Substitutions in a minibinder designed against LafD

The target was LafD from Enterovibrio.

Target sequence: MVNRLNVTPTLLNQLAQRIQQATASRDWQTLKALDLKVRELLLRHPECLKSAACAAAISQLKATHQVAVLALGESLTEMETELDVMQAQNERAMAYQLAMTMEY

Starting binder sequence: MSERERERELREAEEKILEKISIIIFLLAIILILDRFLKDDDDDDDDDEEEVERLYSRAINIFFRALARIEREAQ

In silico complex, binder last:
């Protein structure tokens, strides 16, 4: 259906809504698939970027991506913290092992 | 609490980070491409693209941190 239709405001709005939902649930795999569909549509129908009929939908797409970028930043922070905790635990374990060997 | 069990749990956490960050790296690359498509000709504000580029660099660093830990443990 998408491959045979001109890009419409309704289709762009539906993609934006699904992107918002995937972002809220931190479903990065689904968000990746949705953004690939957006890329495909824009490559096939670049005229929608200048269309007055699509202007509001394009603006909504930009807004959903801004929210997604913030959520991705939060997810990166969580992973950075997780790695920091793992590093500290490993250093503590190695210090304990060294202390145990030095007691002999 | 056994040392083998702790090591297994740590390895699993690192592998989950690698899987998740690989998806995020690919997604950030797509977002960079889309930002260029959605950029207006008169728009001189590059703050959004710069933020995505910073996230991409952070994600790459996370990937190699997790990978380096797994490779060290395999030796």
């Amino acid at each position: 259906m998408v491959n045979r239709l001109n890009v419409t405001p309704t289709l762009l709005n539906q993609l934006a809504q699904r992107i918002q939902q995937a972002t809220a649930s931190r479903d990065w795999q689904t968000l990746k698939a949705l953004d690939l569909k957006v890329r495909e549509l824009l490559l096939r129908h670049p005229e929608c970027l200048k269309s007055a009929a699509c202007a509001a939908a394009i603006s909504q797409l930009k807004a959903t991506h801004q929210v997604a970028v913030l959520a991705l930043g939060e997810s990166l922070t969580e992973m950075e913290t997780e790695l920091d905790v793992m590093q500290a635990q490993n250093e503590r374990a190695m210090a304990y092992q060294l202390a145990m060997t030095m007691e002999y | 609490m056994s040392e083998r069990e702790r090591e297994r749990e740590l390895r699993e956490a690192e592998e989950k980070i690698l899987e998740k960050i690989s998806i995020i790296i690919f997604l950030l690359a797509i977002i960079l491409i889309l930002d260029r498509f959605l950029k207006d000709d008169d728009d001189d504000d590059d703050d959004d693209e710069e933020e995505v580029e910073r996230l991409y660099s952070r994600a790459i660093n996370i990937f190699f941190r997790a990978l380096a830990r797994i490779e060290r443990e395999a030796q």

All structures and binding outcomes described here were computed rather than measured.

In trial 1, modeling suggested that the binder lost affinity upon Leu34Arg/Leu38Phe. Binder Leu34 had rested against target Asp35, Val38 and Arg39, whereas arginine met only His65, perhaps repelled by Arg39. Binder Phe38 reached target Leu42 and Leu49 but gave up Ile58 and a backbone hydrogen bond to Lys62. The starting design remained the running best.

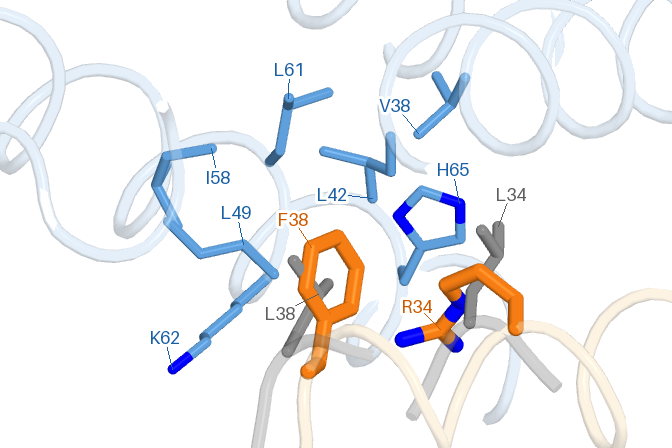
Leu34Arg/Leu38Phe near target Val38, Leu42, Lys62 and His65, with old side chains gray, new ones orange and target residues blue. Here and below, any dashes link polar atoms that lie close in one sampled model; only those that persist from model to model count as bonds in the text.

In trial 2, Ile17Val/Lys20Phe appeared to compromise predicted binding severely. The shorter valine lost isoleucine's contacts with target Glu82 and Leu83, while phenylalanine lay against target Met79, as lysine had. Either the lost packing or the bulky ring could have been responsible.

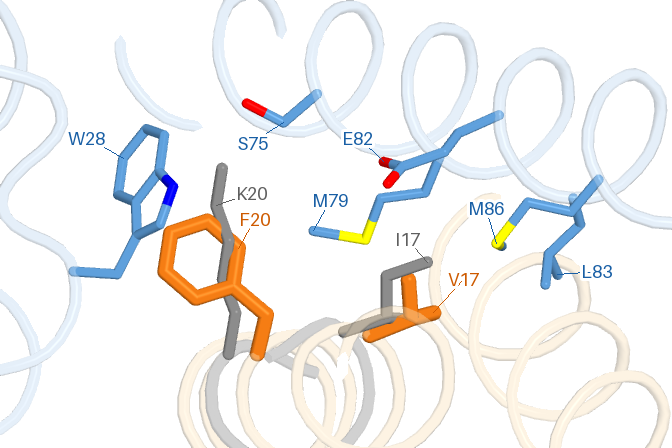
Ile17Val/Lys20Phe with target Met79, Glu82 and Leu83.

Trial 3, Glu3Asp/Ile30Ser, gave essentially no predicted change from the running best. Binder Glu3 had only grazed the target. Ser30 traded packing against target Asp35 and Leu36 for a hydrogen bond to Arg39, plausibly an even exchange on this partly charged surface. Neither substitution was kept.

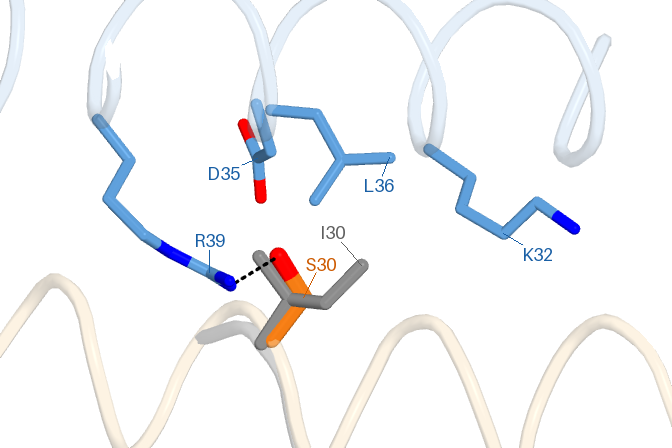
Ile30Ser with target Asp35, Leu36 and Arg39.

In trial 4, Ile21Phe/Phe26Val/Leu27Gln/Leu55Gln lowered the modeled affinity. Binder Gln27 formed hydrogen bonds to target Asp35 and the Lys32 backbone but lost Trp28, and binder Gln55 kept target Val69 but lost Gly73 and Leu76. Val26 still touched target Lys32, and Phe21 added target Leu76. The new contacts probably did not repay the loss of two well-packed leucines.

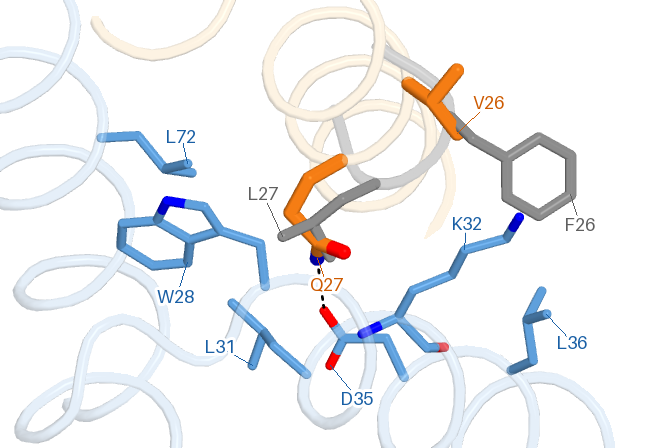
Phe26Val/Leu27Gln with target Trp28, Leu31, Lys32 and Asp35.

In trial 5, Leu27Tyr/Ile31Val/Leu55Ile/Arg65Tyr was predicted to weaken binding greatly. Binder Tyr27 reached target Ala68 but left Trp28 and Lys32, suggesting that the ring fitted the leucine's site poorly. Val31 kept target His65, Ile55 lost target Leu76, and Tyr65 lost both target Leu83 and the salt bridge to Asp84. The individual effects could not be separated.

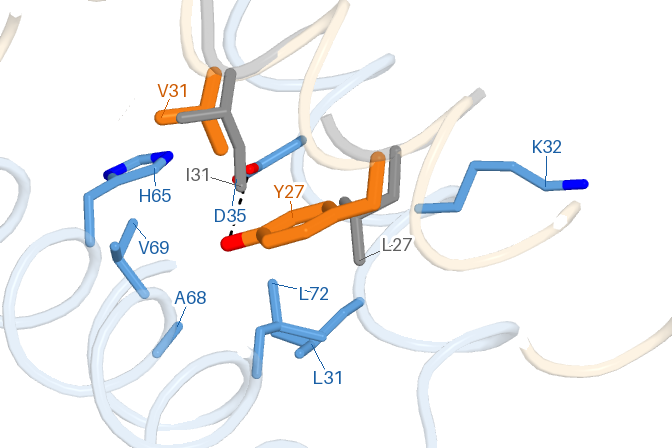
Leu27Tyr/Ile31Val with target Leu31, His65, Ala68 and Leu72.

Trial 6, Ile24Leu/Leu38Asn/Leu55Ile/Arg69Lys, was a large predicted regression, and the binder shifted on the target. Leu24 lost target Trp28 and Leu76, Ile55 lost target Gly73 and Leu76, and Lys69 met target Gln87 instead of Met86. The small, polar Asn38 made no lasting contact. Loosening several hydrophobic anchors together may have allowed the movement.

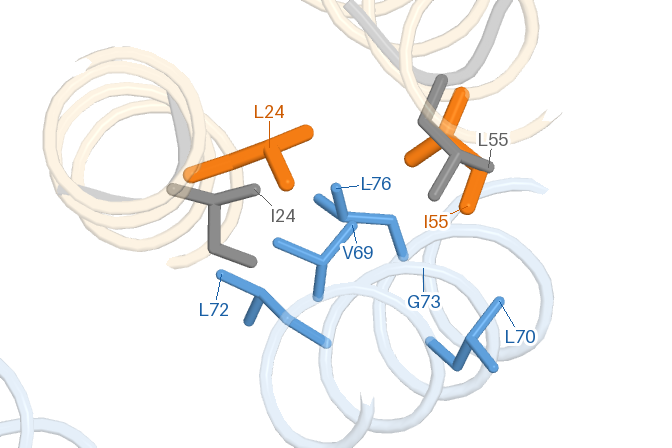
Ile24Leu/Leu55Ile with target Val69, Leu72 and Leu76, the old binder superimposed on the new pose.

In trial 7, modeling suggested a large loss of affinity upon Leu34Lys/Ile62Lys. The binder could not be placed reliably, so its new contacts were unknown. Binder Ile62 had nestled among target Leu76, Met79, Glu80 and Leu83, and binder Leu34 beside target Val38 and Arg39. Burying a charge is costly, and doing so on both helices probably disrupted the interface.

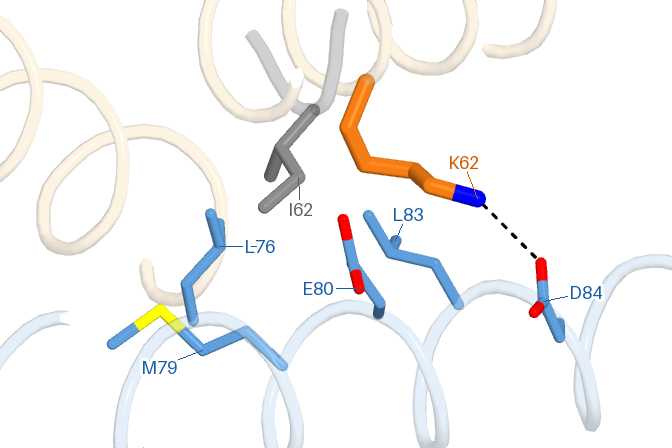
Ile62Lys with target Leu76, Met79, Glu80 and Leu83.

In trial 8, Arg6Glu/Ile23Val appeared neutral for predicted binding and was not retained. Binder Arg6 had only brushed target Ala93, so reversing its charge presumably disturbed little. Val23, although smaller than isoleucine, preserved the contacts with target Trp28 and Gln29.

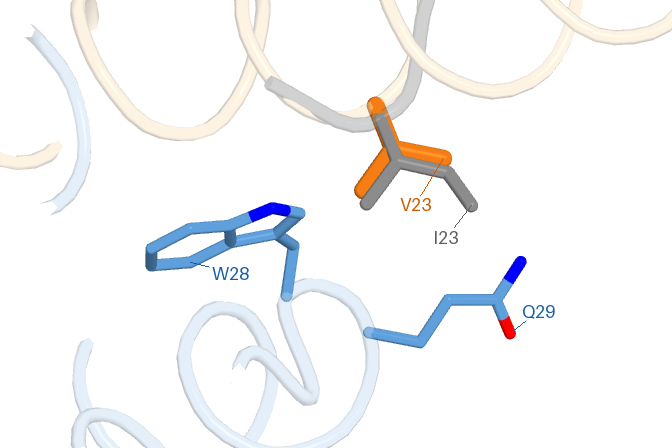
Ile23Val with target Trp28 and Gln29.

Trial 9, Ile23Leu/Asp35Val, was a predicted improvement and became the running best. Binder Leu23 kept target Trp28 and Gln29 and also reached Lys32, whose long aliphatic stem offers a packing surface. Binder position 35 had no persistent target contact before or after. Elsewhere, binder Asp45 gained a salt bridge to target Lys62, while binder Ile24 lost target Trp28. Leucine's reach may have helped, but an indirect effect of the valine could not be excluded.

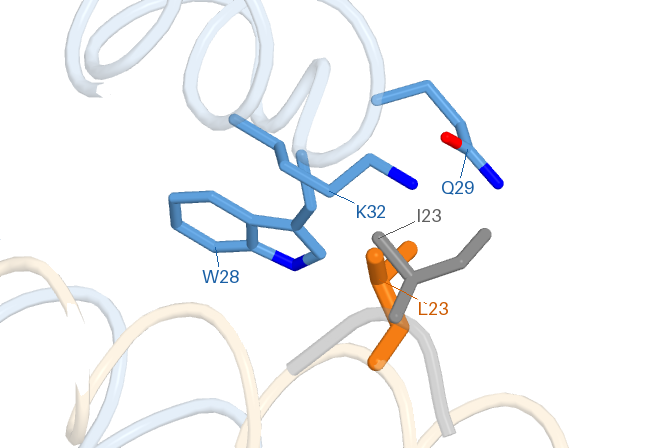
Ile23Leu with target Trp28, Gln29 and Lys32.

In trial 10, Glu14Leu/Lys20Val/Leu27Trp/Leu28Trp sharply reduced the modeled affinity, leaving no dependable bound arrangement. Binder Leu27 had fitted against target Trp28, Leu31 and Lys32, and binder Leu28 against target Leu72. Two adjacent tryptophans were plausibly too large for this space, although the other substitutions may have contributed.

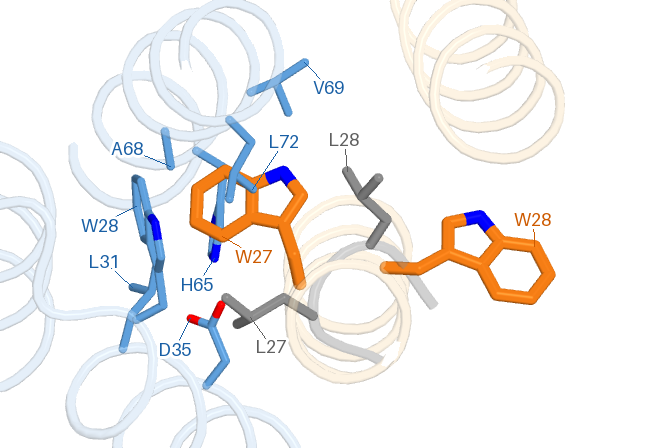
Leu27Trp/Leu28Trp with target Trp28, Leu31 and Leu72, the variant superimposed on the earlier design's pose.

In trial 11, Glu14Leu/Leu34Ile/Leu38Met/Asp48Leu appeared to boost predicted binding, and all four substitutions were carried forward. The flexible binder Met38 exchanged target Ile58 for Leu49 and Leu61 while keeping the backbone hydrogen bond to Lys62. Leu48 replaced a hydrogen bond to target Gln66 with packing against Gln66 and Val69. Ile34 retained target Asp35, Val38 and Arg39 but not His65, and Leu14 stayed on target Met86. Better nonpolar coverage was a likely explanation, though no substitution was tested alone.

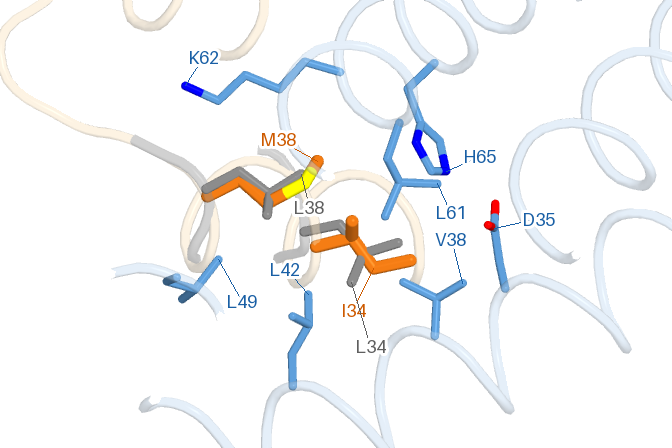
Leu34Ile/Leu38Met with target Val38, Leu49, Leu61 and Lys62.

Trial 12, Ile21Ala/Phe26Glu, was predicted to be about level with the running best and was not adopted. Binder Ala21 nearly lost touch with target Met79, whereas Glu26 gave up target Leu36 and formed a salt bridge with Lys32. Either both positions were tolerant or the charge pair offset the reduced packing.

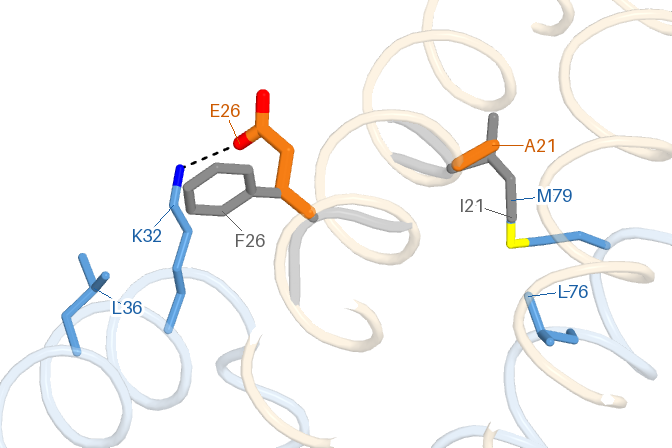
Ile21Ala/Phe26Glu with target Lys32, Leu36 and Met79.

In trial 13, modeling suggested that Ile21Tyr/Phe37Glu/Met38Gln/Arg65Tyr cost the binder much of its affinity. Binder Phe37 had covered target Leu42 and Leu43, which glutamate abandoned for a salt bridge with Arg39. Gln38 lost target Leu61 and the backbone hydrogen bond to Lys62, and Tyr65 left target Leu83 and Asp84. Tyr21 gained contacts, including a hydrogen bond to the backbone of target Glu80. Uncovering the hydrophobic patch at the end of the binder's first helix probably contributed to the decline.

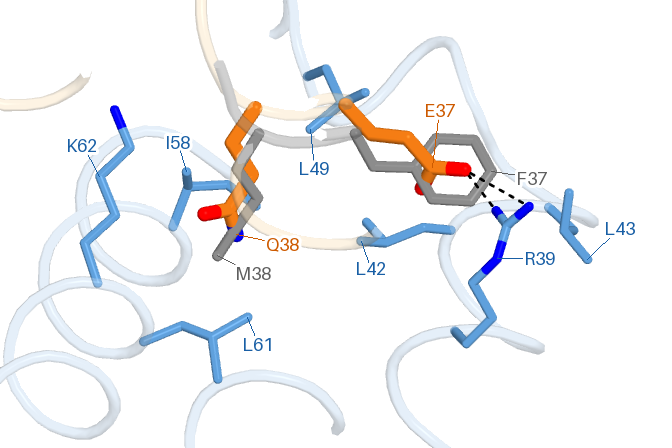
Phe37Glu/Met38Gln with target Arg39, Leu42, Leu43 and Leu61.

In trial 14, Ile17Val/Ile30Thr/Asp40Gly/Arg69Met appeared neutral in the predictions, and the running best stood. Binder Val17 moved to target Met79, Thr30 kept target Asp35 and Leu36 and added Arg39, and Met69 lay against target Met86 and Gln87. Gly40 removed a salt bridge from the binder's loop to target Lys62. The tolerance of Val17 here pointed toward Lys20Phe as the liability in trial 2, although the backgrounds differed.

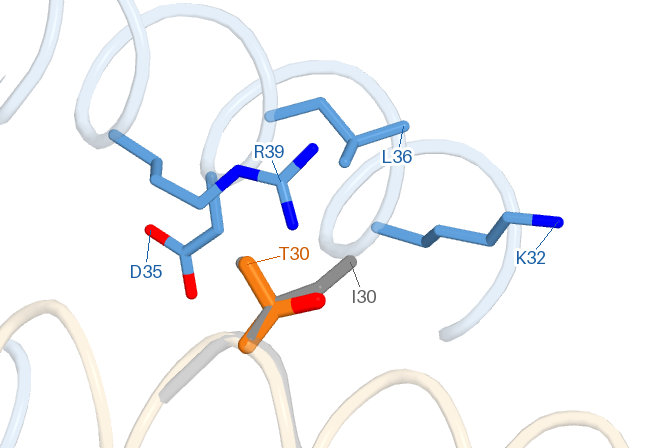
Ile30Thr with target Asp35, Leu36 and Arg39.

Trial 15, Arg8Glu/Lys20Glu/Leu23Ile/Arg65Thr, brought no clear predicted change and was not kept. Binder position 8 made no stable target contact, and Glu20 added target Trp28 to its contact with Met79. Thr65 kept target Leu83 without the salt bridge to Asp84, suggesting that the bridge was dispensable. Restoring Ile23 removed its contact with target Lys32, so any benefit of leucine there was apparently modest or offset.

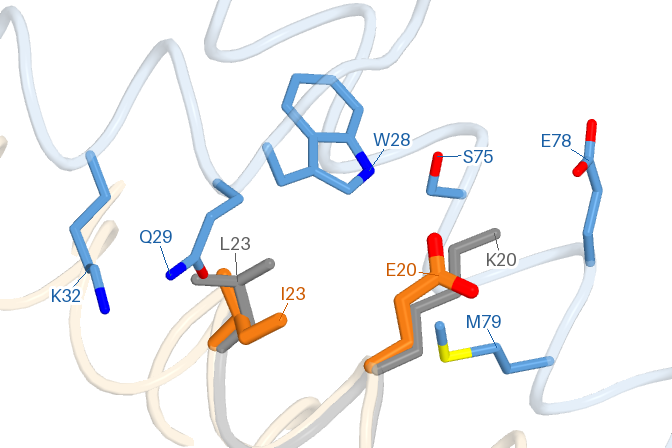
Lys20Glu/Leu23Ile with target Trp28, Gln29, Lys32 and Met79.

In trial 16, modeling suggested that, upon Lys20Glu/Ile33Asp, the binder retained its affinity. Binder Glu20 left target Met79 to hydrogen-bond with Trp28, and Asp33 added a salt bridge to target Arg39. Such polar pairs compete with water, which may explain the lack of a net gain. Neither substitution was carried forward.

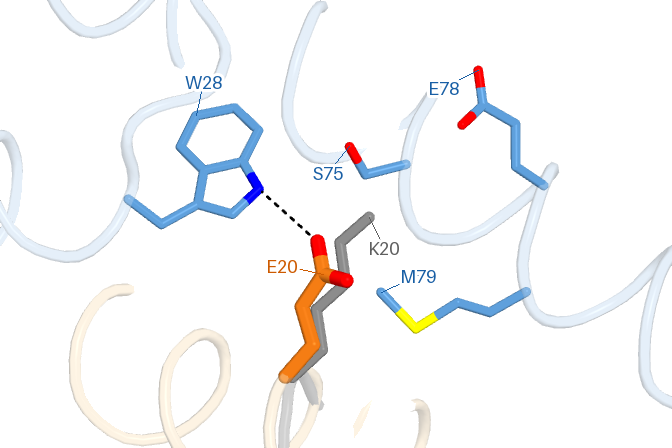
Lys20Glu with target Trp28 and Met79.

The best design overall came from trial 11. It carried Glu14Leu/Ile23Leu/Leu34Ile/Asp35Val/Leu38Met/Asp48Leu, had a confidently modeled interface and was predicted to bind better than the starting design.

Final binder sequence: MSERERERELREALEKILEKISLIIFLLAIILIIVRFMKDDDDDDDDLEEEVERLYSRAINIFFRALARIEREAQ

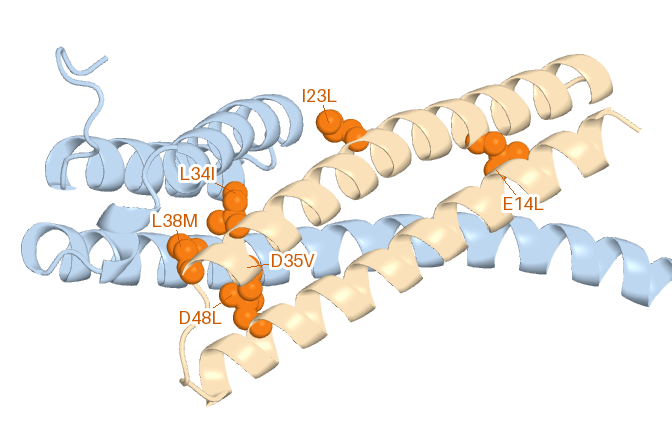
The whole final complex, with the target pale blue, the binder pale orange and side chains that differ from the start as orange spheres.

The predictions favored a long, mostly aliphatic face spread over both binder helices. On the first, Ile24 and Leu27 covered target Trp28 and Leu72, leucine or isoleucine at position 34 met target Val38, and Phe37 covered target Leu42 and Leu43. Methionine or leucine at position 38 combined nonpolar packing with a backbone hydrogen bond to target Lys62. On the second helix, Leu48, Leu55 and Ile62 followed target Val69, Leu76 and Met79, with binder Arg58 pairing with target Glu80 alongside. Binder positions 20, 26, 30 and 33 accepted suitable polar or acidic residues, but the added hydrogen bonds and salt bridges brought no evident gain.

The predictions disfavored designs with positive charges at binder positions 34 and 62, polar replacements at 27, 37, 38 and 55, altered branching at 24 and 55, or aromatic rings at 20, 27, 28, 38 and 65. Because substitutions always came in groups, each of these preferences remains an inference.